Researcher: The target is a putative methylated DNA-protein cysteine methyltransferase from Cyanophyceae, possibly just one domain of it. The site spans two helical stretches and nearby loops, and our minibinder meets it with two helices.

Target sequence: MTKSEAFARIKAQVLRIVTTIPESKITTYQSIGEHLAVMPRHVAYILSQLDDNAKMDVPWYRVVSGDGSLGVPKRDPNGDPQACLLEREGIAVVGNAVHPSLEAFFLPCHELGHGIPRQERRAATPARAVDAGARNACGVTDNGGR

Starting binder: NNMTPKEQKRAFLSKPKKPVQDVLDNMFDLYEELLEKLDGGDFRKFEREYYKVFKPLTDLLNAIEKLME

Backbone model:
């Protein structure tokens, strides 16, 4: 009964983000996952489980792996492969990866117009490395006398 | 029964597909709960074991779905 509450909530956020990816651009499972503080494999799982109606409405094919790879074969409900869908938008695919590179077409999640604020990833970050790279990310040094 | 052989195969394969999906959905919820509740050291131990199971289960689900095509 209460299973999938986290799944449903995160799915709604993922679909909201993916819908904002412009034609002829791509993002990655990792970029979405970093933004939502969600494991990239979970983002991929959510998108792999879309029903046919959602696959026709949501540009799931504009999300690839962090190395530009398309990964396992995927098709839309008409049977068109992901590579074909990308190529219709002017994104070349060679050797099951976007060509010439991911960077040629990539928009990171924070540059998309979804309106979802960046979420923090509490448990996956070593405390010392977080301090070196992210010490101004939240209110640790911005403690206003609460 | 009025189903074609292809419809019968898809119906048959839907039985094993659902338990695998249910496990993956439950694992997803567990992961998100423990990310919130465990300290970093304990969560990293859990996450290491979680990775060993999650991908093979998605591979199995993909194999079942391929058979249903």
């Amino acid at each position: 009964m209460t299973k999938s509450e986290a799944f449903a909530r995160i799915k709604a956020q993922v679909l909201r983000i993916v819908t904002t990816i412009p034609e002829s651009k791509i993002t990655t499972y990792q970029s979405i996952g970093e933004h939502l503080a969600v494991m990239p494999r979970h983002v991929a799982y959510i998108l792999s489980q879309l029903d046919d109606n959602a696959k026709m409405d949501v540009p799931w094919y504009r999300v690839v792996s962090g190395d530009g790879s398309l990964g396992v074969p995927k098709r839309d409900p008409n049977g068109d492969p992901q590579a074909c869908l990308l190529e219709r938008e002017g994104i070349a695919v060679v050797g099951n990866a976007v060509h010439p590179s991911l960077e040629a077409f990539f928009l990171p999640c924070h540059e998309l117009g979804h309106g979802i604020p960046r979420q923090e990833r509490r448990a996956a970050t070593p405390a010392r490395a977080v301090d070196a790279g992210a010490r101004n990310a939240c209110g640790v040094t911005d403690n206003g006398g609460r | 029964n009025n189903m074609t052989p292809k419809e019968q195969k898809r119906a048959f394969l839907s039985k094993p597909k659902k338990p695998v999906q249910d496990v993956l959905d439950n694992m997803f919820d567990l992961y998100e709960e423990l990310l919130e509740k465990l300290d970093g050291g304990d969560f990293r131990k859990f996450e290491r074991e979680y990775y060993k199971v999650f991908k093979p289960l998605t591979d199995l689900l993909n194999a079942i779905e391929k058979l249903m095509e």

Modeller: Every structure and effect on binding here comes from computation, not experiment. Each variant is built on the best design so far and compared with it.

Researcher: What does Y31W do, in the binder's first helix?

Modeller: It is computed to be strongly unfavorable. Tyr31 lies against the target's Met39 and His42, and with tryptophan no reliable complex is predicted. The larger ring may not fit there.

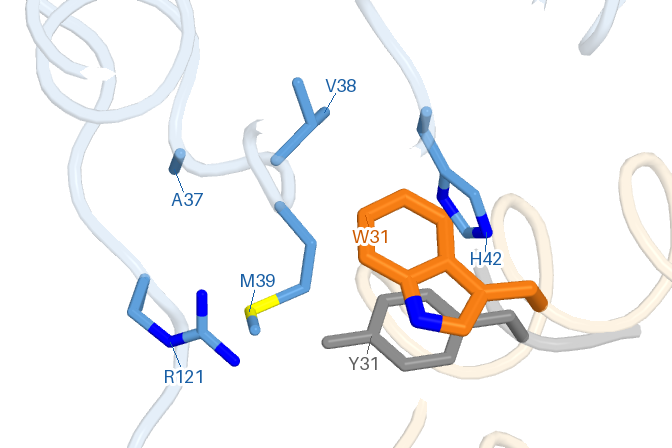
Y31W near target Met39 and His42, with the old side chain gray, the new one orange and target residues blue. Each close-up shows one of several predicted models, with close polar atoms joined by dashes; the text goes by what most predictions agree on, which may be fewer bonds.

Researcher: And Y31F, with D39N in the binder's loop?

Modeller: This variant is expected to be a much weaker binder, with no dependable placement. Phenylalanine keeps the ring that meets the target's Met39 and His42 but drops the hydroxyl. That may matter, though the binder's Asp39, despite making no regular contact, could also be responsible.

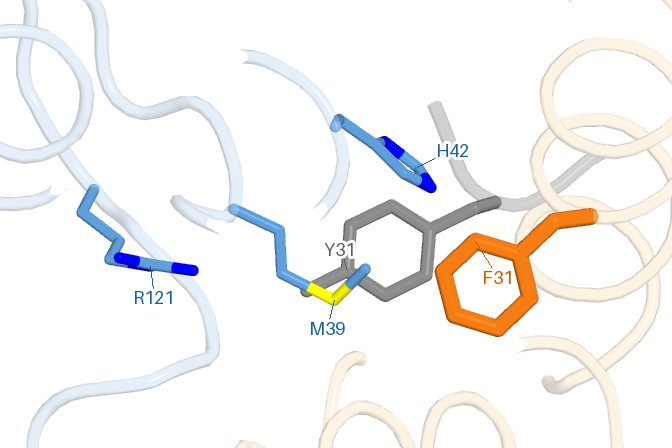
Y31F overlaid on the earlier complex, near target Met39, His42 and Arg121.

Researcher: How about D29N and E65P, one in each helix?

Modeller: The pair is computed to be unfavorable. Asp29 touches the target's Lys3 and hydrogen-bonds to its Ser4 backbone, whereas Asn29 bonds to the backbone of Ala6 and Phe7 in a repositioned complex. Pro65 loses a faint contact with the target's Gln49 and may also distort the second helix.

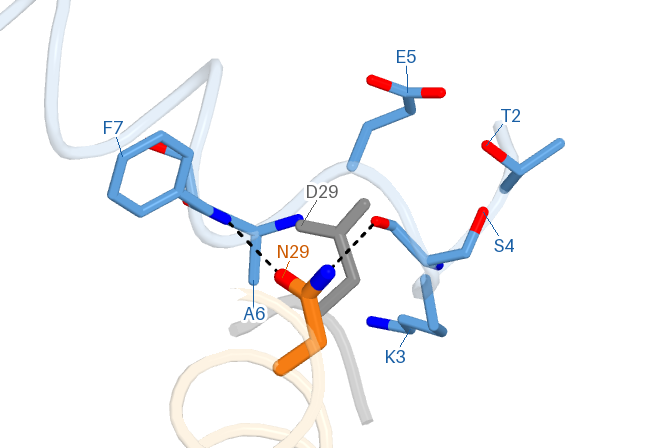
D29N beside the target stretch from Thr2 to Phe7.

Researcher: What about Q21A with L61Y?

Modeller: A far weaker binder is expected, and its position is uncertain. Alanine cannot make Gln21's hydrogen bond to the target's Gln49, while tyrosine adds bulk where Leu61, in the second helix, only grazes the target's Tyr45 and Gln49. Either could be costly.

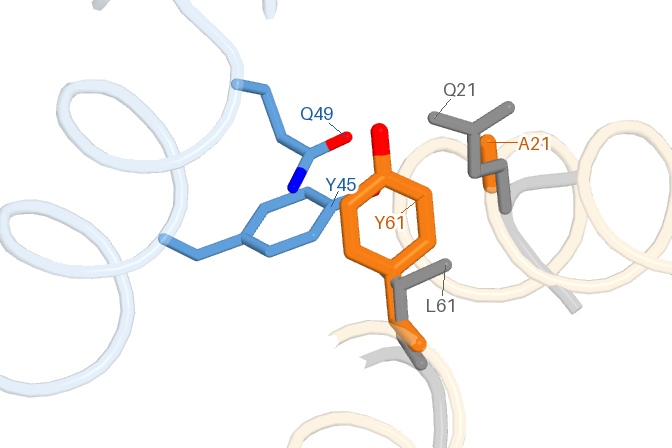
L61Y and Q21A overlaid on the earlier complex, with target Tyr45 and Gln49.

Researcher: Suppose we make F28E and D29Q in the first helix.

Modeller: That is computed to be highly unfavorable, leaving no credible docking. Phe28 nestles among the target's Phe7, Ile10, His42 and Ile46, a largely nonpolar patch that probably suits a carboxylate poorly. Changing Asp29 also puts its bond to the target's Ser4 at risk.

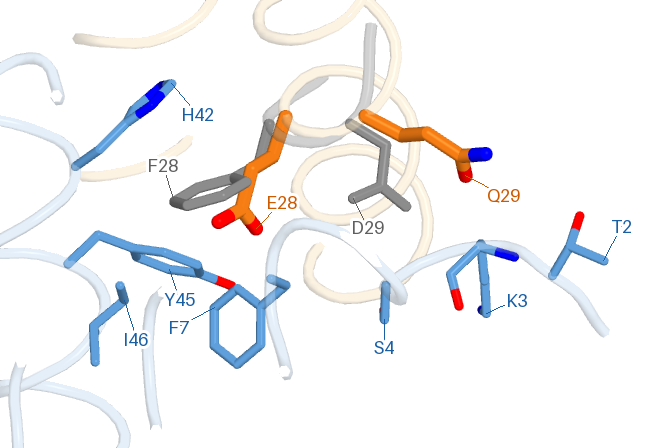
F28E and D29Q overlaid on the earlier complex, near target Ser4, Phe7, His42 and Ile46.

Researcher: What happens with Q21F and F43W?

Modeller: The variant is expected to be a much weaker binder, without a settled position. Phenylalanine cannot replace Gln21's hydrogen bond to the target's Gln49. Phe43, in the second helix, has no consistent target contact, but enlarging it might disturb the binder itself.

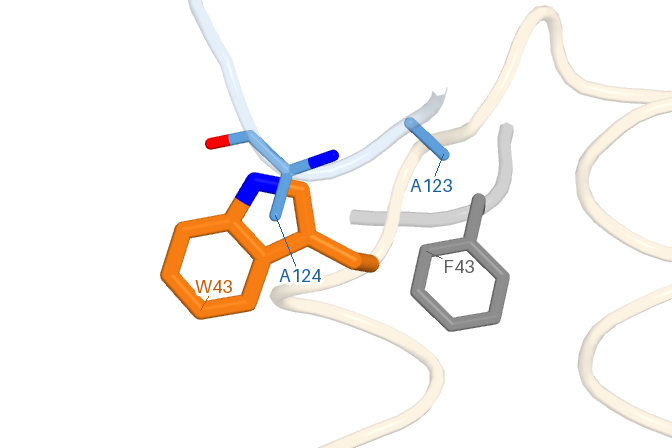
F43W overlaid on the earlier complex, near target Ala123 and Ala124.

Researcher: And K37R, at the end of the first helix?

Modeller: It is computed to be about neutral, so Lys37 stays. The binder moves somewhat, but the swap preserves the charge and neither side chain holds on to the target.

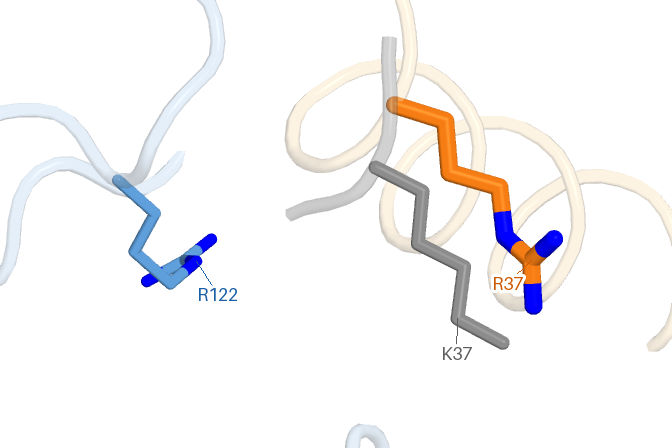
K37R with target Arg122.

Researcher: What do L35R and Y50T do?

Modeller: Together they are computed to be very unfavorable, and no trustworthy complex emerges. Tyr50, in the second helix, rests against the target's Met39 and His42 and hydrogen-bonds to the histidine, which threonine is probably too short to do. Leu35 brushes the target's Arg122 and Ala123, where another positive charge may be repelled.

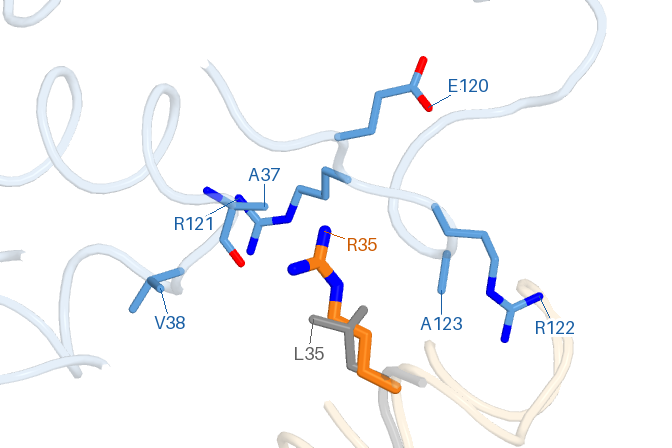
L35R overlaid on the earlier complex, near target Arg121, Arg122 and Ala123.

Researcher: How does F28Y fare with L38W?

Modeller: It is expected to be a far weaker binder, with no clear placement. Tyrosine adds a hydroxyl that may lack a partner among the target's Phe7, Ile10 and Ile46. Leu38, in the binder's loop, has no regular target contact, but the bulky tryptophan there cannot be ruled out as the cause.

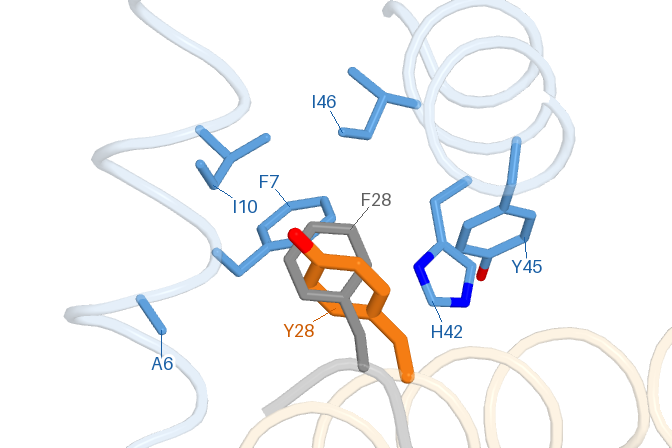
F28Y among target Phe7, Ile10, His42, Tyr45 and Ile46.

Researcher: What about G41E and V53T in the second helix?

Modeller: The variant is expected to be a comparable binder and is not kept. Although the binder shifts, neither position engages the target consistently before or after, which may explain the tolerance.

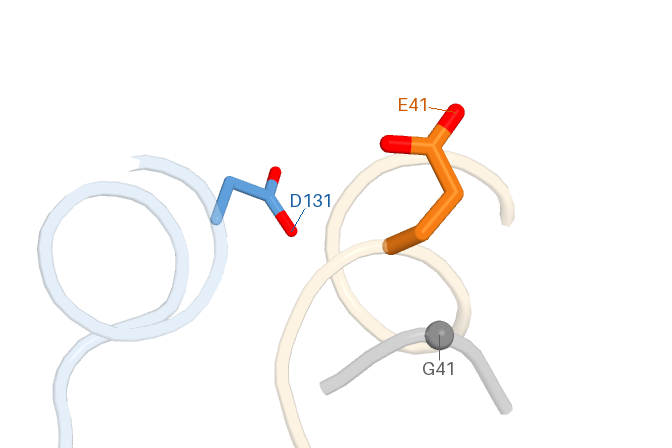
G41E with target Asp131.

Researcher: And N26H with Y51D?

Modeller: This pair is computed to be favorable and becomes the best design so far. Tyr51 touches the target's Met39; Asp51 keeps that contact and adds a salt bridge to its Arg41, a plausible source of the gain. His26 loses Asn26's faint contact with the target's Lys3. The binder also resettles, letting its Tyr31 hydrogen-bond to the target's Arg121, so neither swap can take sole credit.

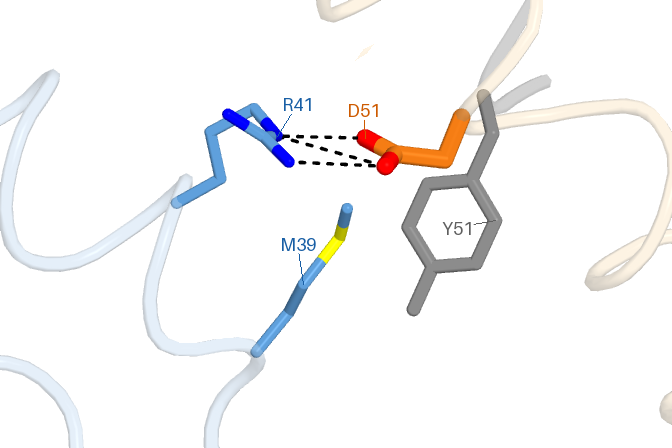
Y51D with target Met39 and Arg41.

Researcher: On that design, what does G41I do?

Modeller: It is computed to be strongly unfavorable, with no reliable complex. The binder's Gly41 makes no lasting target contact, so contacts don't explain this. Glutamate was tolerated earlier, so the trouble may be isoleucine's branched shape at the start of the helix, rather than size alone.

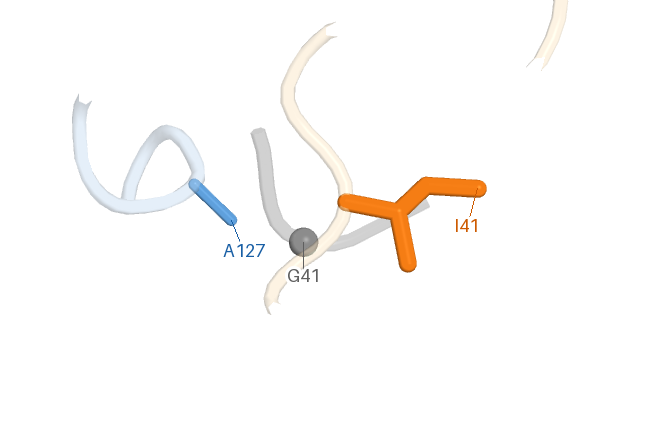
G41I overlaid on the earlier complex, near target Ala127.

Researcher: How about D25L and R44F?

Modeller: Expect a much weaker binder, whose position is unresolved. Asp25, in the first helix, forms a salt bridge with the target's Lys3 and a hydrogen bond to its Tyr45, and leucine's side chain can make neither. Arg44, in the second helix, has no regular target contact, though its replacement may contribute.

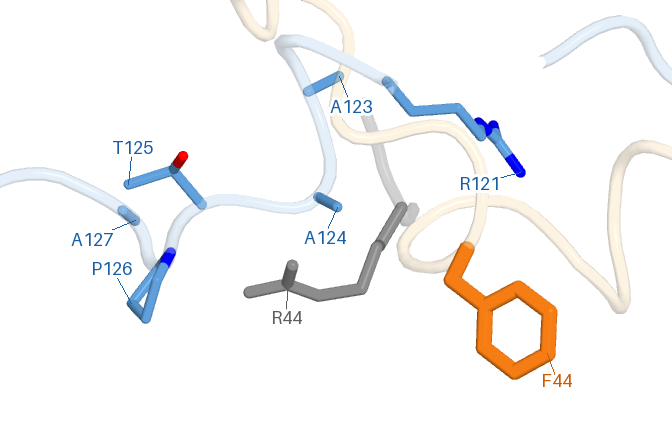
R44F overlaid on the earlier complex, near target Arg121 and Ala123 through Ala127.

Researcher: What follows from D39G with D51N?

Modeller: They are computed to be highly unfavorable, and the docking becomes uncertain. Asparagine resembles Asp51 in shape but lacks the charge for its salt bridge to the target's Arg41. Glycine may also loosen the binder's loop, where Asp39 stays clear of the target, so the bridge's role is not isolated.

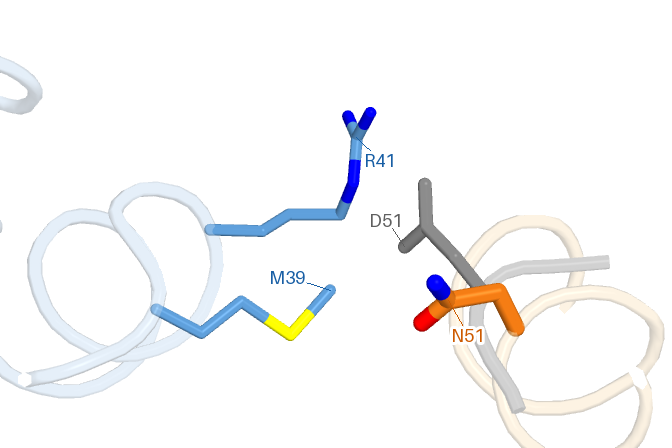
D51N overlaid on the earlier complex, with target Met39 and Arg41.

Researcher: And D22N with L24W, both in the first helix?

Modeller: A far weaker binder is expected, with no convincing placement. Leu24 leans on the target's Tyr45, and tryptophan may crowd that contact. Asp22 has no consistent partner on the target, but losing its charge could still matter.

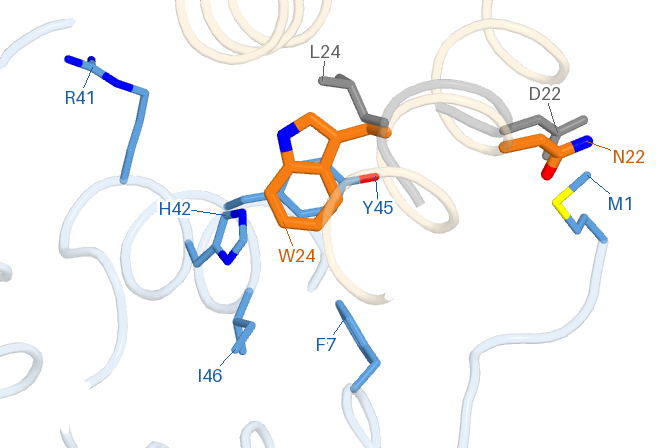
L24W and D22N overlaid on the earlier complex, near target Phe7, His42 and Tyr45.

Researcher: What does L35E do?

Modeller: It is computed to be roughly neutral, so Leu35 remains. Leucine skims the target's Arg121 and Arg122, while glutamate forms a salt bridge with Arg121. An exposed bridge may merely repay the cost of pulling those charges from water.

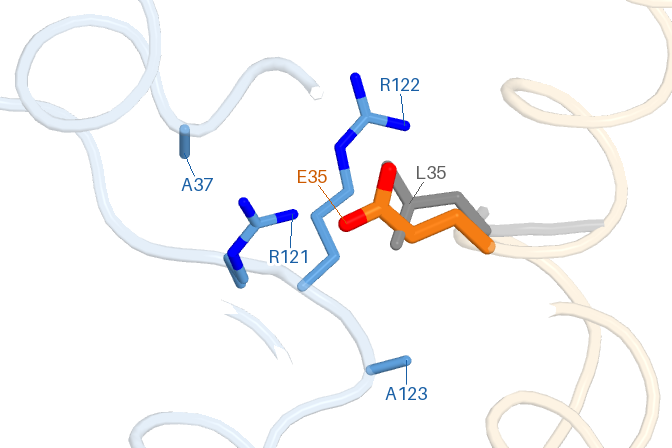
L35E near target Arg121 and Arg122, with the old binder overlaid on the new complex.

Researcher: How do D22S and N62R fare?

Modeller: The combination is computed to be very unfavorable. In the second helix, Arg62 touches the target's Val72 as Asn62 did, and position 22 still has no partner. But the binder moves: Glu47 gains contact with the target's Met39, while Asp25, Asp29 and Glu32 lose their links to the target's Lys3, Ser4 and Ala6, respectively.

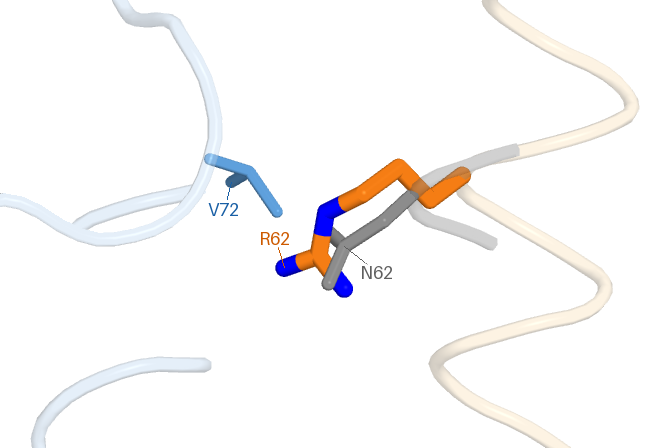
N62R, from the variant that includes D22S, with target Val72.

Researcher: And N62R alone?

Modeller: That is expected to be a stronger binder and is carried forward. Arg62 only grazes the target's Val72, so the benefit seems indirect. In the adjusted complex, the binder's Asp25 gains a backbone hydrogen bond with the target's Ser4 and contact with Phe7, and the binder's His26 also meets Ser4. Asp25 loses its bridge to the target's Lys3, and Glu32 leaves the target's Ile10. The contrast implicates D22S in the previous loss, at least alongside Arg62.

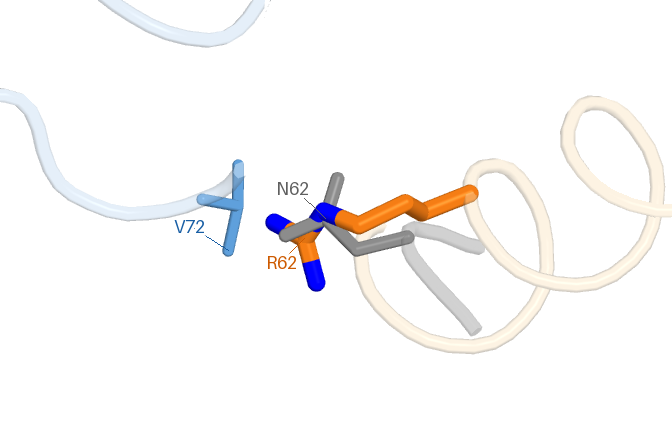
N62R as a single swap, with target Val72.

Researcher: What about P19Q and D25E in the first helix?

Modeller: They are computed to be favorable, and both are kept. Glu25 retains the hydrogen bonds with the target's Ser4 and Tyr45 and the contact with Phe7, and its longer side chain now also lies against Tyr45. The binder's Leu61 loses contact with the target's Gln49. Position 19 stays off the target, but replacing proline may help the helix, so either swap could contribute.

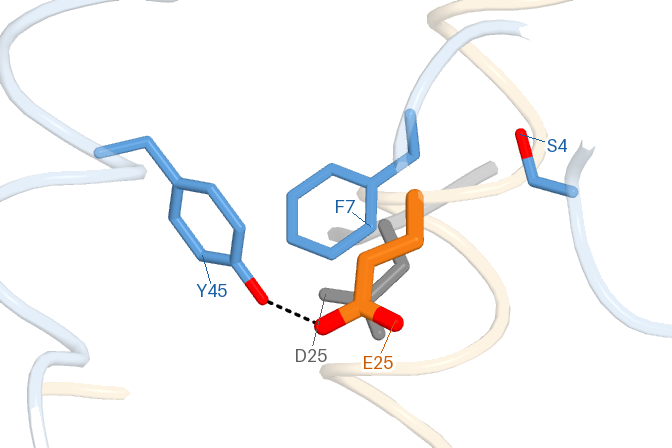
D25E with target Ser4, Phe7 and Tyr45.

Researcher: Which design is best overall?

Modeller: The one carrying P19Q, D25E, N26H, Y51D and N62R. It is expected to be a much stronger binder than the start, and its interface is predicted with confidence.

Final binder: NNMTPKEQKRAFLSKPKKQVQDVLEHMFDLYEELLEKLDGGDFRKFEREYDKVFKPLTDLLRAIEKLME

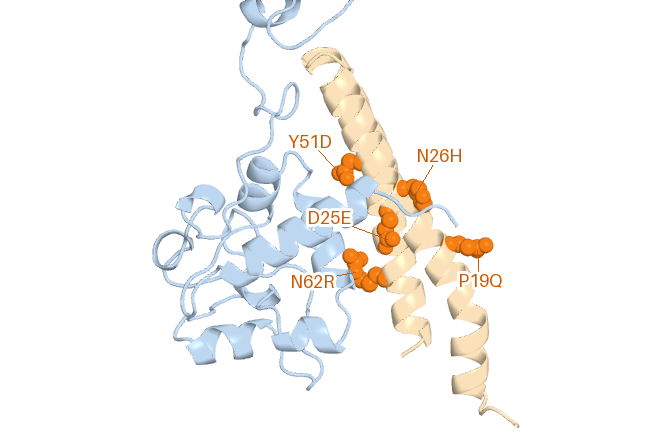
The whole final complex, with the target pale blue, the binder pale orange and side chains that differ from the start as orange spheres.

Researcher: So what does this target want from a binder?

Modeller: The predictions favor an aromatic core. The binder's Phe28 sits among the target's Phe7, Ile10 and Ile46, its Tyr31 and Tyr50 meet Met39 and His42, and its Phe54 and Leu24 lie against the target's Tyr45.

Around that core they favor matched polar groups: an acid at binder position 51 for the target's Arg41, glutamate at 25 for its Tyr45, aspartate at 29 for its Ser4 and glutamine at 21 for its Gln49. Arginine at binder position 62 is preferred to asparagine, and Asp22 seems worth keeping despite its lack of target contact.

They argue against tryptophan at binder position 31 and isoleucine at 41. More tentatively, since those swaps came in pairs, avoid enlarging Leu24, shortening Tyr50, making Phe28 polar or neutralizing the acids at 25, 29 and 51. An added salt bridge at the edge, as at position 35, need not improve predicted binding.